# A nanobody against a Mesorhizobium transcriptional regulator

Target sequence: MATDIGSDVKPDKISLRPVIGLTEGLSKGDLEQITIEAIRTHRRLRDAADTRCEEWRQTLSTEALDTVGPARIAYVVAMIEMHAQQAALSTLLDLLGHVPSVPAD

Starting nanobody: QVQLVETGGGLVQPGGSLKLSCAASGSIELYDAVGWYRQAPGKQRELVATMLFGRPMISEDSVKGRFTISRDNAKNTVYLQMNSLKPEDTAVYYCNAERDINSGEGYWGQGTQVTVSS

A model of the two together, with the target as the first chain:
């Protein structure tokens, strides 16, 4: 049954072959640097999505239907960007084999 | 700040199953890691499994293949499905959420007791 629960259609289960290929042969230290930057990027995208979510929530509190949808669209775009980048981060973490320490900015 | 409430613990026979739930008061997608630790009597608290940057990660070799972590973002809930339970799995299981895993700051639930005994 095509709708059975399984591993072959989950986005985080899809191996990102271009990421694997691009990182092949890098030292652990170089891979760690790339992964640290990906964690920082993820946090920025997460925080942006959180901000868009709060802005959208405020439009709902006026009891208006969001028929125009600019706040909702902004939230959806931010979430798409976060999830797409998160898939790359997940691949990098699998390749690295541990979670690196991320220095505070 | 997020509040975390664990449910689903209890007494079960060896070989049995339990499903733990951690309900969060806010969005769990905003945290680097939301997952499960356990602490057996006289032992240090240890990481069991976590949703790390949205990806399931099983930390303890002794539970790989038996435990599965998942989440439901719409319900702000993280689950730990525990199968083939053994007496050594007996512990208090705690939910933890860390926004930035390197910060040392995290939020803890009160814990739920899991007891595996004949």
């Amino acid at each position: 049954m095509a709708t059975d629960i399984g591993s072959d259609v989950k986005p985080d289960k899809i191996s990102l072959r271009p990421v694997i290929g691009l990182t092949e042969g890098l030292s652990k230290g170089d891979l760690e640097q790339i992964t640290i930057e990906a964690i920082r990027t993820h946090r920025r995208l997460r925080d942006a999505a959180d901000t868009r979510c709060e802005e959208w929530r405020q439009t709902l509190s006026t009891e208006a239907l969001d028929t125009v949808g600019p706040a909702r669209i902004a939230y959806v775009v931010a979430m798409i960007e976060m999830h797409a980048q998160q898939a790359a981060l997940s691949t990098l973490l699998d390749l690295l084999g541990h979670v690196p320490s991320v220095p505070a900015d | 700040q997020v509040q975390l409430v664990e449910t689903g613990g209890g007494l079960v026979q060896p070989g049995g199953s339990l499903k733990l739930s951690c309900a969060a008061s806010g969005s769990i997608e905003l945290y680097d890691a939301v997952g499960w630790y356990r602490q057996a009597p006289g032992k240090q608290r240890e990481l069991v499994a976590t949703m790390l940057f949205g990806r399931p990660m099983i930390s303890e070799d002794s539970v790989k293949g038996r435990f599965t972590i998942s989440r439901d973002n719409a319900k702000n809930t993280v689950y730990l499905q525990m199968n083939s339970l053994k007496p050594e799995d007996t512990a208090v299981y705690y939910c933890n959420a860390e926004r930035d895993i390197n910060s040392g700051e995290g939020y803890w639930g009160q814990g739920t007791q899991v007891t595996v005994s004949s």

The site is a mostly helical surface of the regulator. It includes a charged patch (R43, R46, D47, D50), a largely nonpolar patch (I39, H42, L89, L93) and a loop spanning V99 to A104. Numbering is sequential along each chain, with no antibody scheme.

In the starting binder, L30 and D32 of CDR1 and R99 and D100 of CDR3 meet the charged patch. F53 of CDR2 rests on the nonpolar patch, and R55 pairs with target D94.

All structures and effects described here are computed predictions rather than measurements. Each step is compared with the baseline, the best design so far.

## The target loop and nonpolar patch

When you put L52I+N102S into the binder, predicted affinity holds, and the baseline stays. I52 touches target V99 just as leucine does. S102 keeps the hydrogen bond to the backbone of target V102 and adds one to R43, but binder D100 loses its salt bridge to target R46, perhaps offsetting that gain.

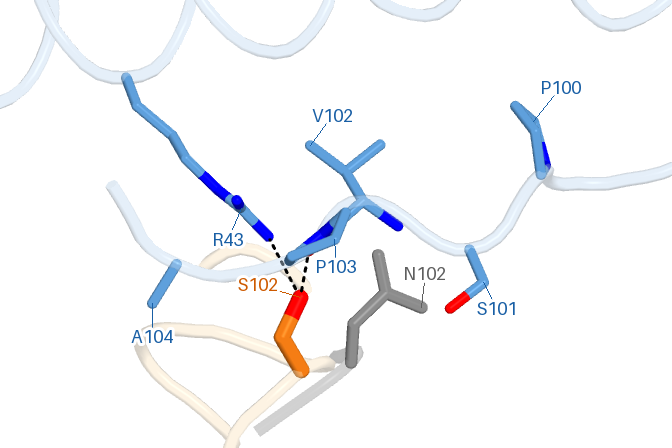
N102S near target R43 and V102, with the old side chain gray, the new one orange and target residues blue. Dashes in these pictures mark polar contacts in a single prediction; the text goes by what most predictions agree on, which may be fewer bonds.

The F53K+G54L variant, set against the baseline, is predicted to be a far weaker binder. It cannot be placed reliably, so its contacts are unknown. Lysine would bring a charge to the nonpolar patch, and leucine might crowd target Q86; either could be responsible.

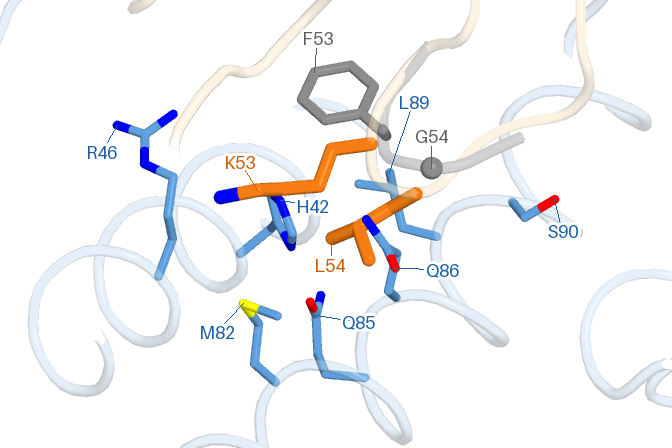
F53K+G54L laid onto the earlier pose, near target H42, Q86 and L89.

## CDR3 at the charged patch

Following D100H, the complex shows improved predicted binding, and this becomes the baseline. Histidine gives up aspartate's salt bridges to target R43 and R46 and lies against R43 and A104. The binder shifts, and its L30 and R55 gain hydrogen bonds to target R46 and S90, respectively. The new fit may outweigh the lost charge pairs.

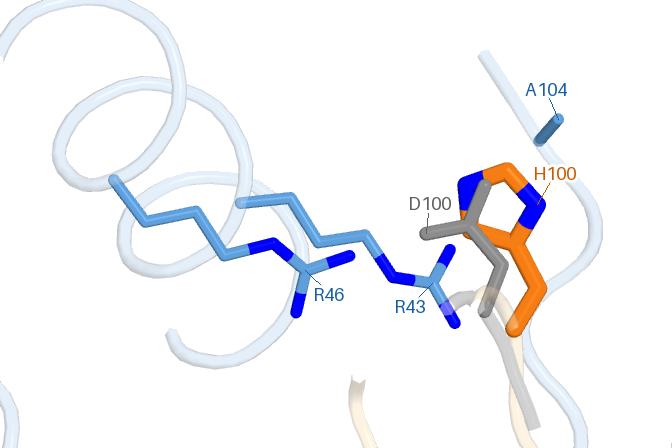
D100H beside target R43, R46 and A104.

## CDR2 along the helix

In the presence of R55G+P56I, modelled binding appears diminished. Glycine loses arginine's salt bridge to target D94 and its contacts with S90 and L93. The binder moves, and I56 reaches target Q86, L89 and S90, where proline had no stable contact, but this apparently does not compensate.

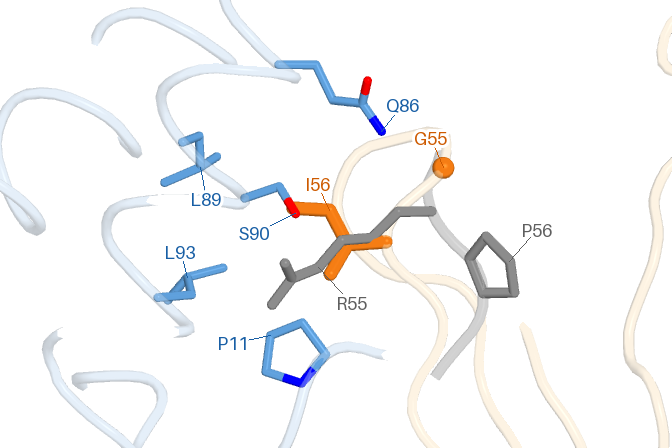
R55G+P56I near target Q86, L89 and S90, with the old binder laid onto the new pose.

The sequence containing R55I is predicted to bind about as tightly as the baseline, which keeps R55. The salt bridge disappears here too, but in a shifted pose isoleucine lies against target Q86, L89 and S90. This suggests that packing at position 55 can stand in for the charge pair.

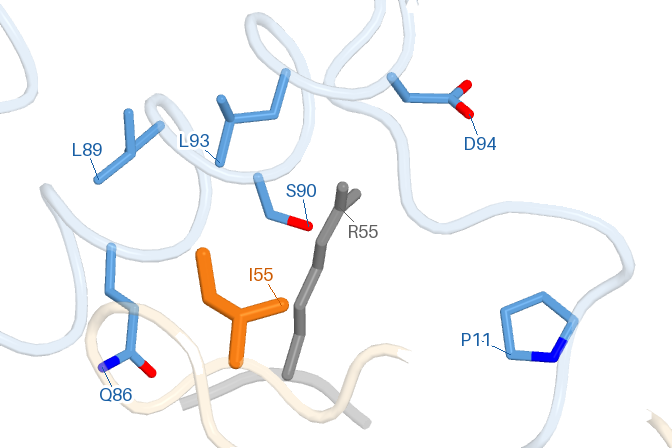
R55I among target Q86, L89, S90 and D94.

If G54S is made, binding is expected to be poorer. Both residues only graze target Q86, so the contacts do not explain the loss. Glycine may permit a backbone shape that serine strains.

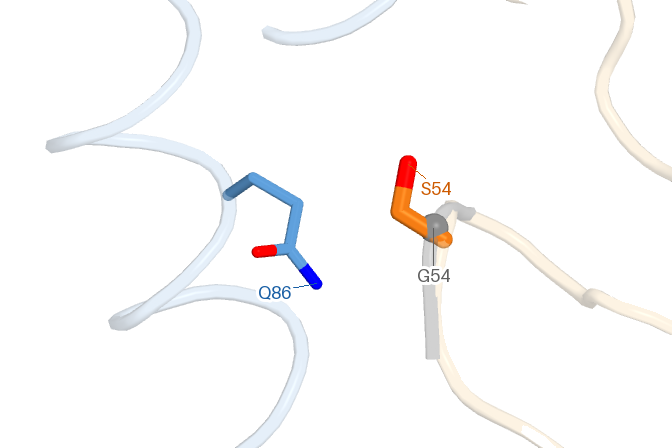
G54S beside target Q86.

## CDR1 and the charged patch

When you put L30F+D32E into the binder, predicted affinity rises, and both substitutions join the baseline. F30 keeps leucine's contacts with target R46 and D50 and extends to A49, C53, M79 and M82, whose nonpolar side chains suit an aromatic ring. The longer E32 retains salt bridges to target R43 and R46 while adding packing against R43. Binder R99 also gains a salt bridge to target D50. Neither substitution can be credited alone.

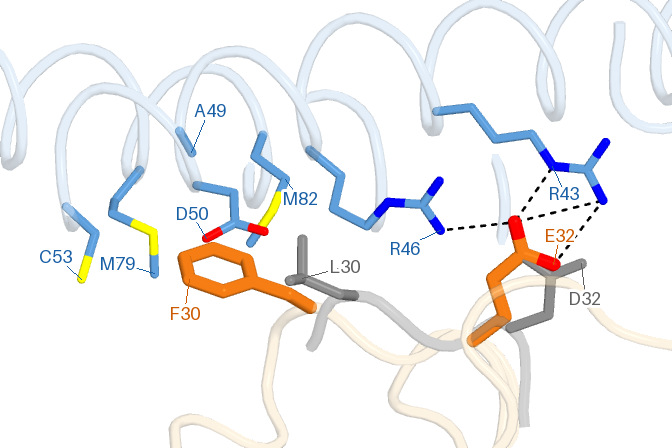
L30F+D32E with target R43, R46, C53, M79 and M82.

The F30K+H100D variant, set against the baseline, is a weaker binder in the prediction. Of the ring's partners, lysine keeps only target R46, while D100 regains salt bridges to target R43 and R46. Lost nonpolar packing is a plausible cause, though removing histidine may contribute.

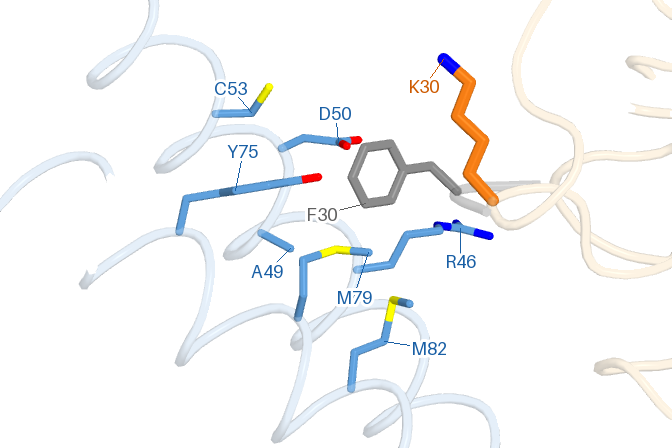
F30K near target R46, C53, M79 and M82.

## CDR3 and the target loop

Following I101V+N102D, the complex shows improved computed binding, and the pair is carried forward. V101 loses isoleucine's contact with target V99. Whereas N102 has no stable partner in the preceding baseline, D102 forms a salt bridge to target R43 and hydrogen bonds to S101 and the V102 backbone. Its short acidic side chain may tie helix and loop together, although valine's share is unresolved. Binder F53 also picks up target V99.

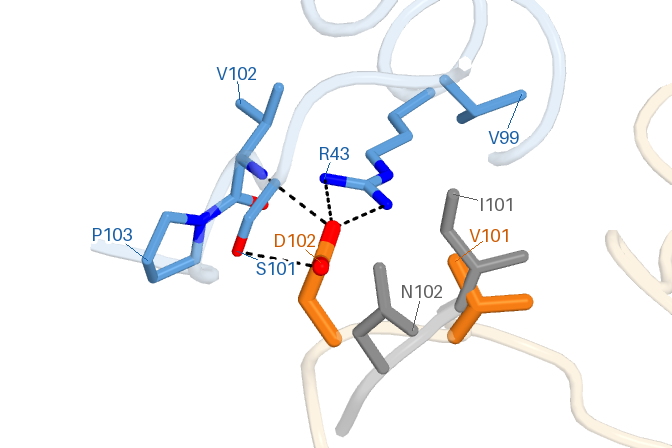
I101V+N102D with target R43, V99, S101 and V102.

In the presence of E98Q+H100D, predicted binding appears unaffected, and the baseline stands. Neither E98 nor Q98 engages the target consistently. D100 trades histidine's hydrogen bond to target R43 and contact with A104 for salt bridges to R43 and R46.

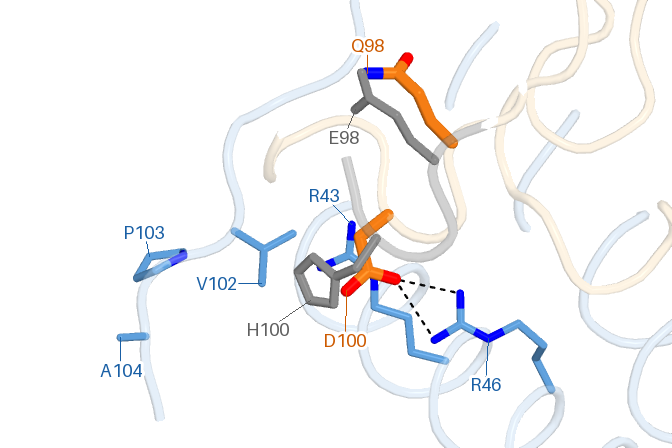
E98Q+H100D near target R43, R46 and A104.

The sequence containing H100D alone binds with essentially unchanged predicted tightness, so H100 stays. The same salt bridges return, while binder D102 loses hold of target S101. Histidine's earlier advantage thus seems to depend on its surroundings, which now include E32 and D102 on the binder.

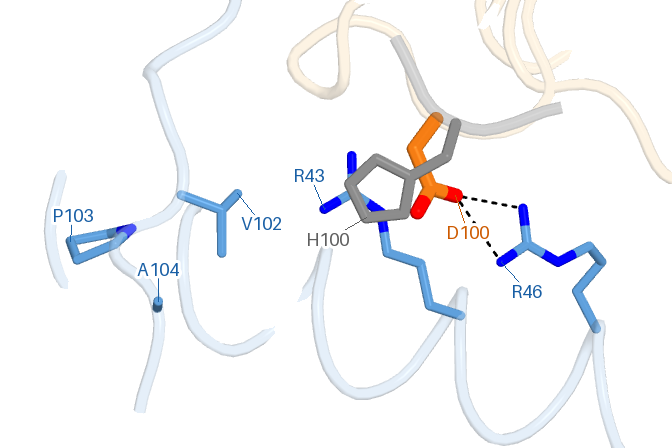
H100D beside target R43, R46 and A104.

If Y31F+D102N is made, binding is expected to be poorer. Neither ring at position 31 makes lasting target contact. N102 loses aspartate's links to target R43, S101 and V102, bonding instead to the V99 backbone. The missing charge is the likelier cause, though it is not tested alone.

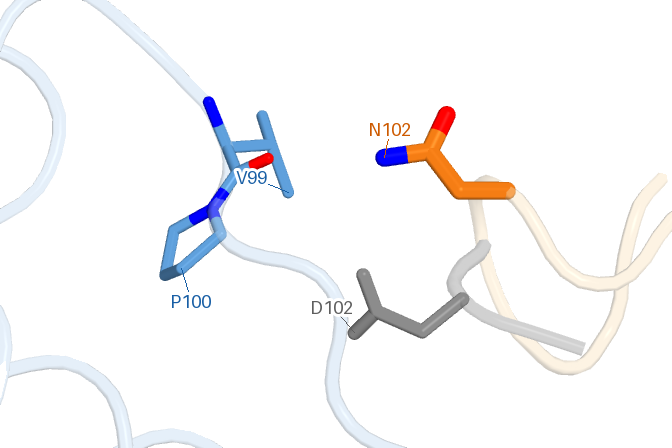
D102N near target V99 and P100, with the old binder laid onto the new pose.

## Across both patches and the loop

When you put L52F+F53V into the binder, predicted affinity falls sharply. The pose changes, F52 loses leucine's contact with target V99, and V53 leaves the nonpolar patch for target H83 and Q86. Valine may be too small to replace the ring, and the extra bulk at 52 may also interfere.

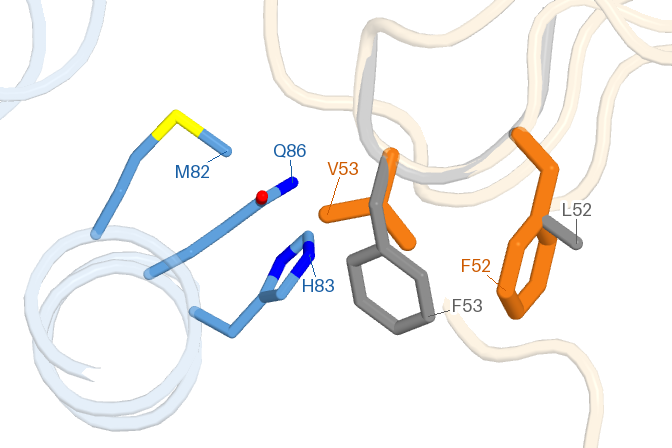
L52F+F53V near target M82, H83 and Q86, with the old binder laid onto the new pose.

The E32D+D102N variant, set against the baseline, is modelled as a weaker binder. D32 keeps both salt bridges but no longer packs against target R43 and R46, and N102 merely brushes target S101. Binder F30 and F53 also lose some packing, so these conservative substitutions seem to loosen the wider interface.

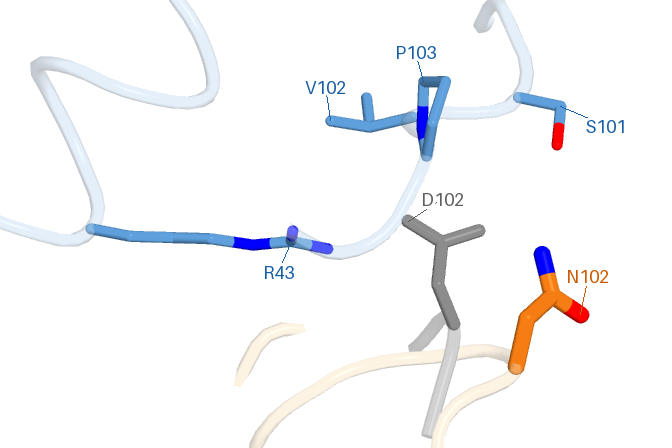
D102N beside target R43, S101 and V102.

Following F53Y+H100F, the complex shows severely impaired predicted binding. Y53 keeps most of phenylalanine's contacts but loses target V99 and brings a hydroxyl to a nonpolar surface. F100 cannot make histidine's hydrogen bond to target R43, and binder D102 loses its salt bridge to the same arginine. Either substitution could account for the drop.

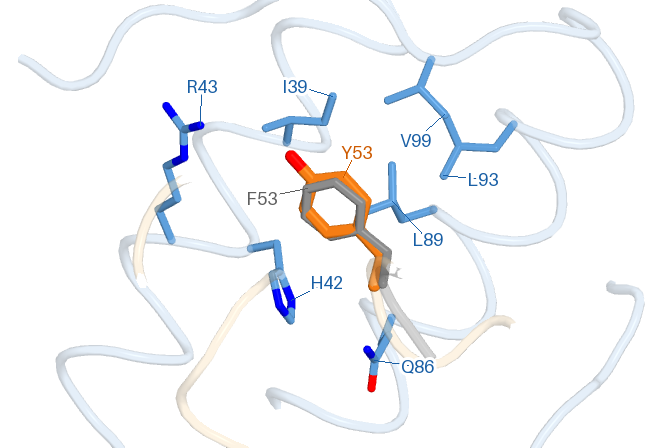
F53Y among target I39, H42, L89, L93 and V99.

In the presence of H100Y+D102I, computed binding appears greatly diminished. Y100 still lies against target R43 and A104, but without the hydrogen bond. I102 replaces aspartate's polar network with a contact to target P103. Packing alone seems a poor replacement for polar partners around target R43.

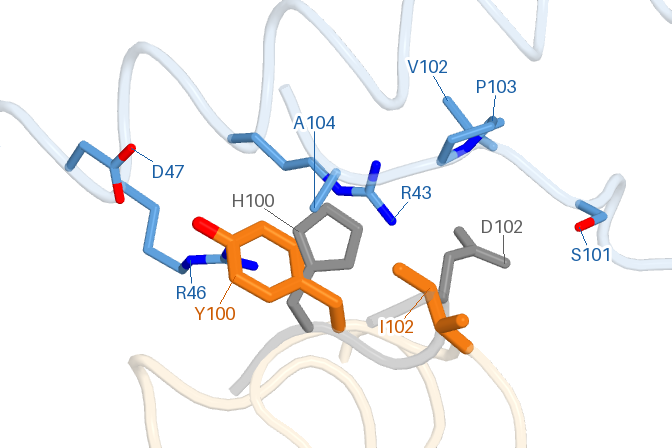
H100Y+D102I with target R43, S101, P103 and A104.

The sequence containing H100L+D102E is predicted to bind far more loosely. Neither new residue holds a stable contact, so both positions lose their links to target R43 and the loop. Keeping the negative charge is not enough in this pair: glutamate may be too long, or leucine may unsettle CDR3.

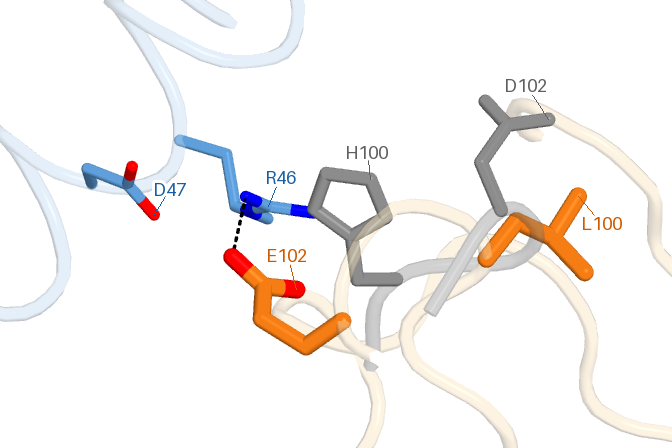
H100L+D102E near target R46 and D47, with the old binder laid onto the new pose.

If E32D+D102L is made, binding is expected to be poorer. D32 again keeps its salt bridges but sheds packing, as do binder F30 and F53 in part. Leucine only skims target S101, and its side chain cannot reproduce aspartate's polar bonds. Both substitutions may contribute.

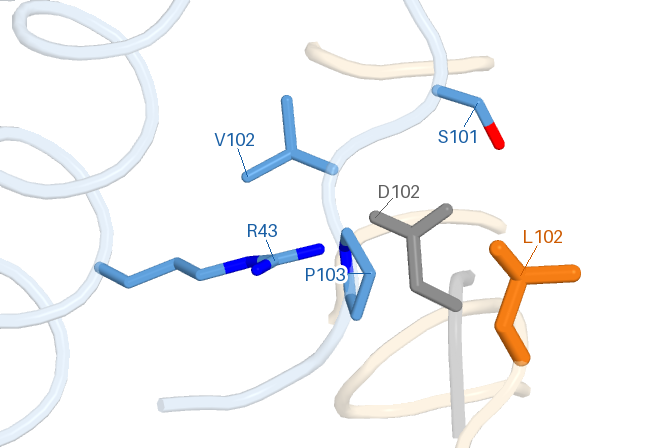
D102L beside target R43, S101 and V102.

## The whole interface

The best design carries L30F+D32E+D100H+I101V+N102D. It has a confidently modelled interface and is predicted to bind far better than the starting nanobody.

Final sequence: QVQLVETGGGLVQPGGSLKLSCAASGSIEFYEAVGWYRQAPGKQRELVATMLFGRPMISEDSVKGRFTISRDNAKNTVYLQMNSLKPEDTAVYYCNAERHVDSGEGYWGQGTQVTVSS

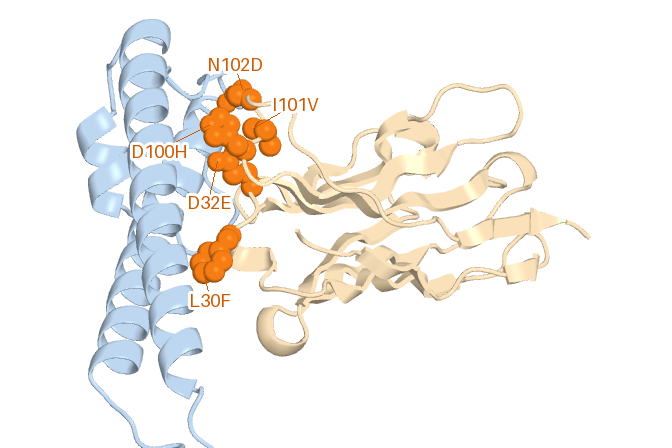
The final complex, with the target pale blue, the binder pale orange and side chains that differ from the start as orange spheres.

The predictions favor two phenylalanines on the binder: F30 reaching target C53, M79 and M82, and F53 covering target I39, H42, L89 and L93. They also favor acidic partners for the target's arginines, with E32 against target R43 and R46, and D102 linking target R43 to the loop. Binder R99, never varied, complements target D47 and D50. The preferences at 30, 32, 53 and 102 are inferred from paired substitutions.

Binder position 54 favors glycine over serine, 55 accepts arginine or isoleucine, and 100 accepts histidine or aspartate in the final setting. The choices to avoid are those found in variants with weaker predicted binding: lysine at 30, a shorter acid at 32, a charged, smaller or hydroxyl-bearing residue at 53, glycine at 55, leucine or a larger ring at 100, and a neutral or longer replacement for D102.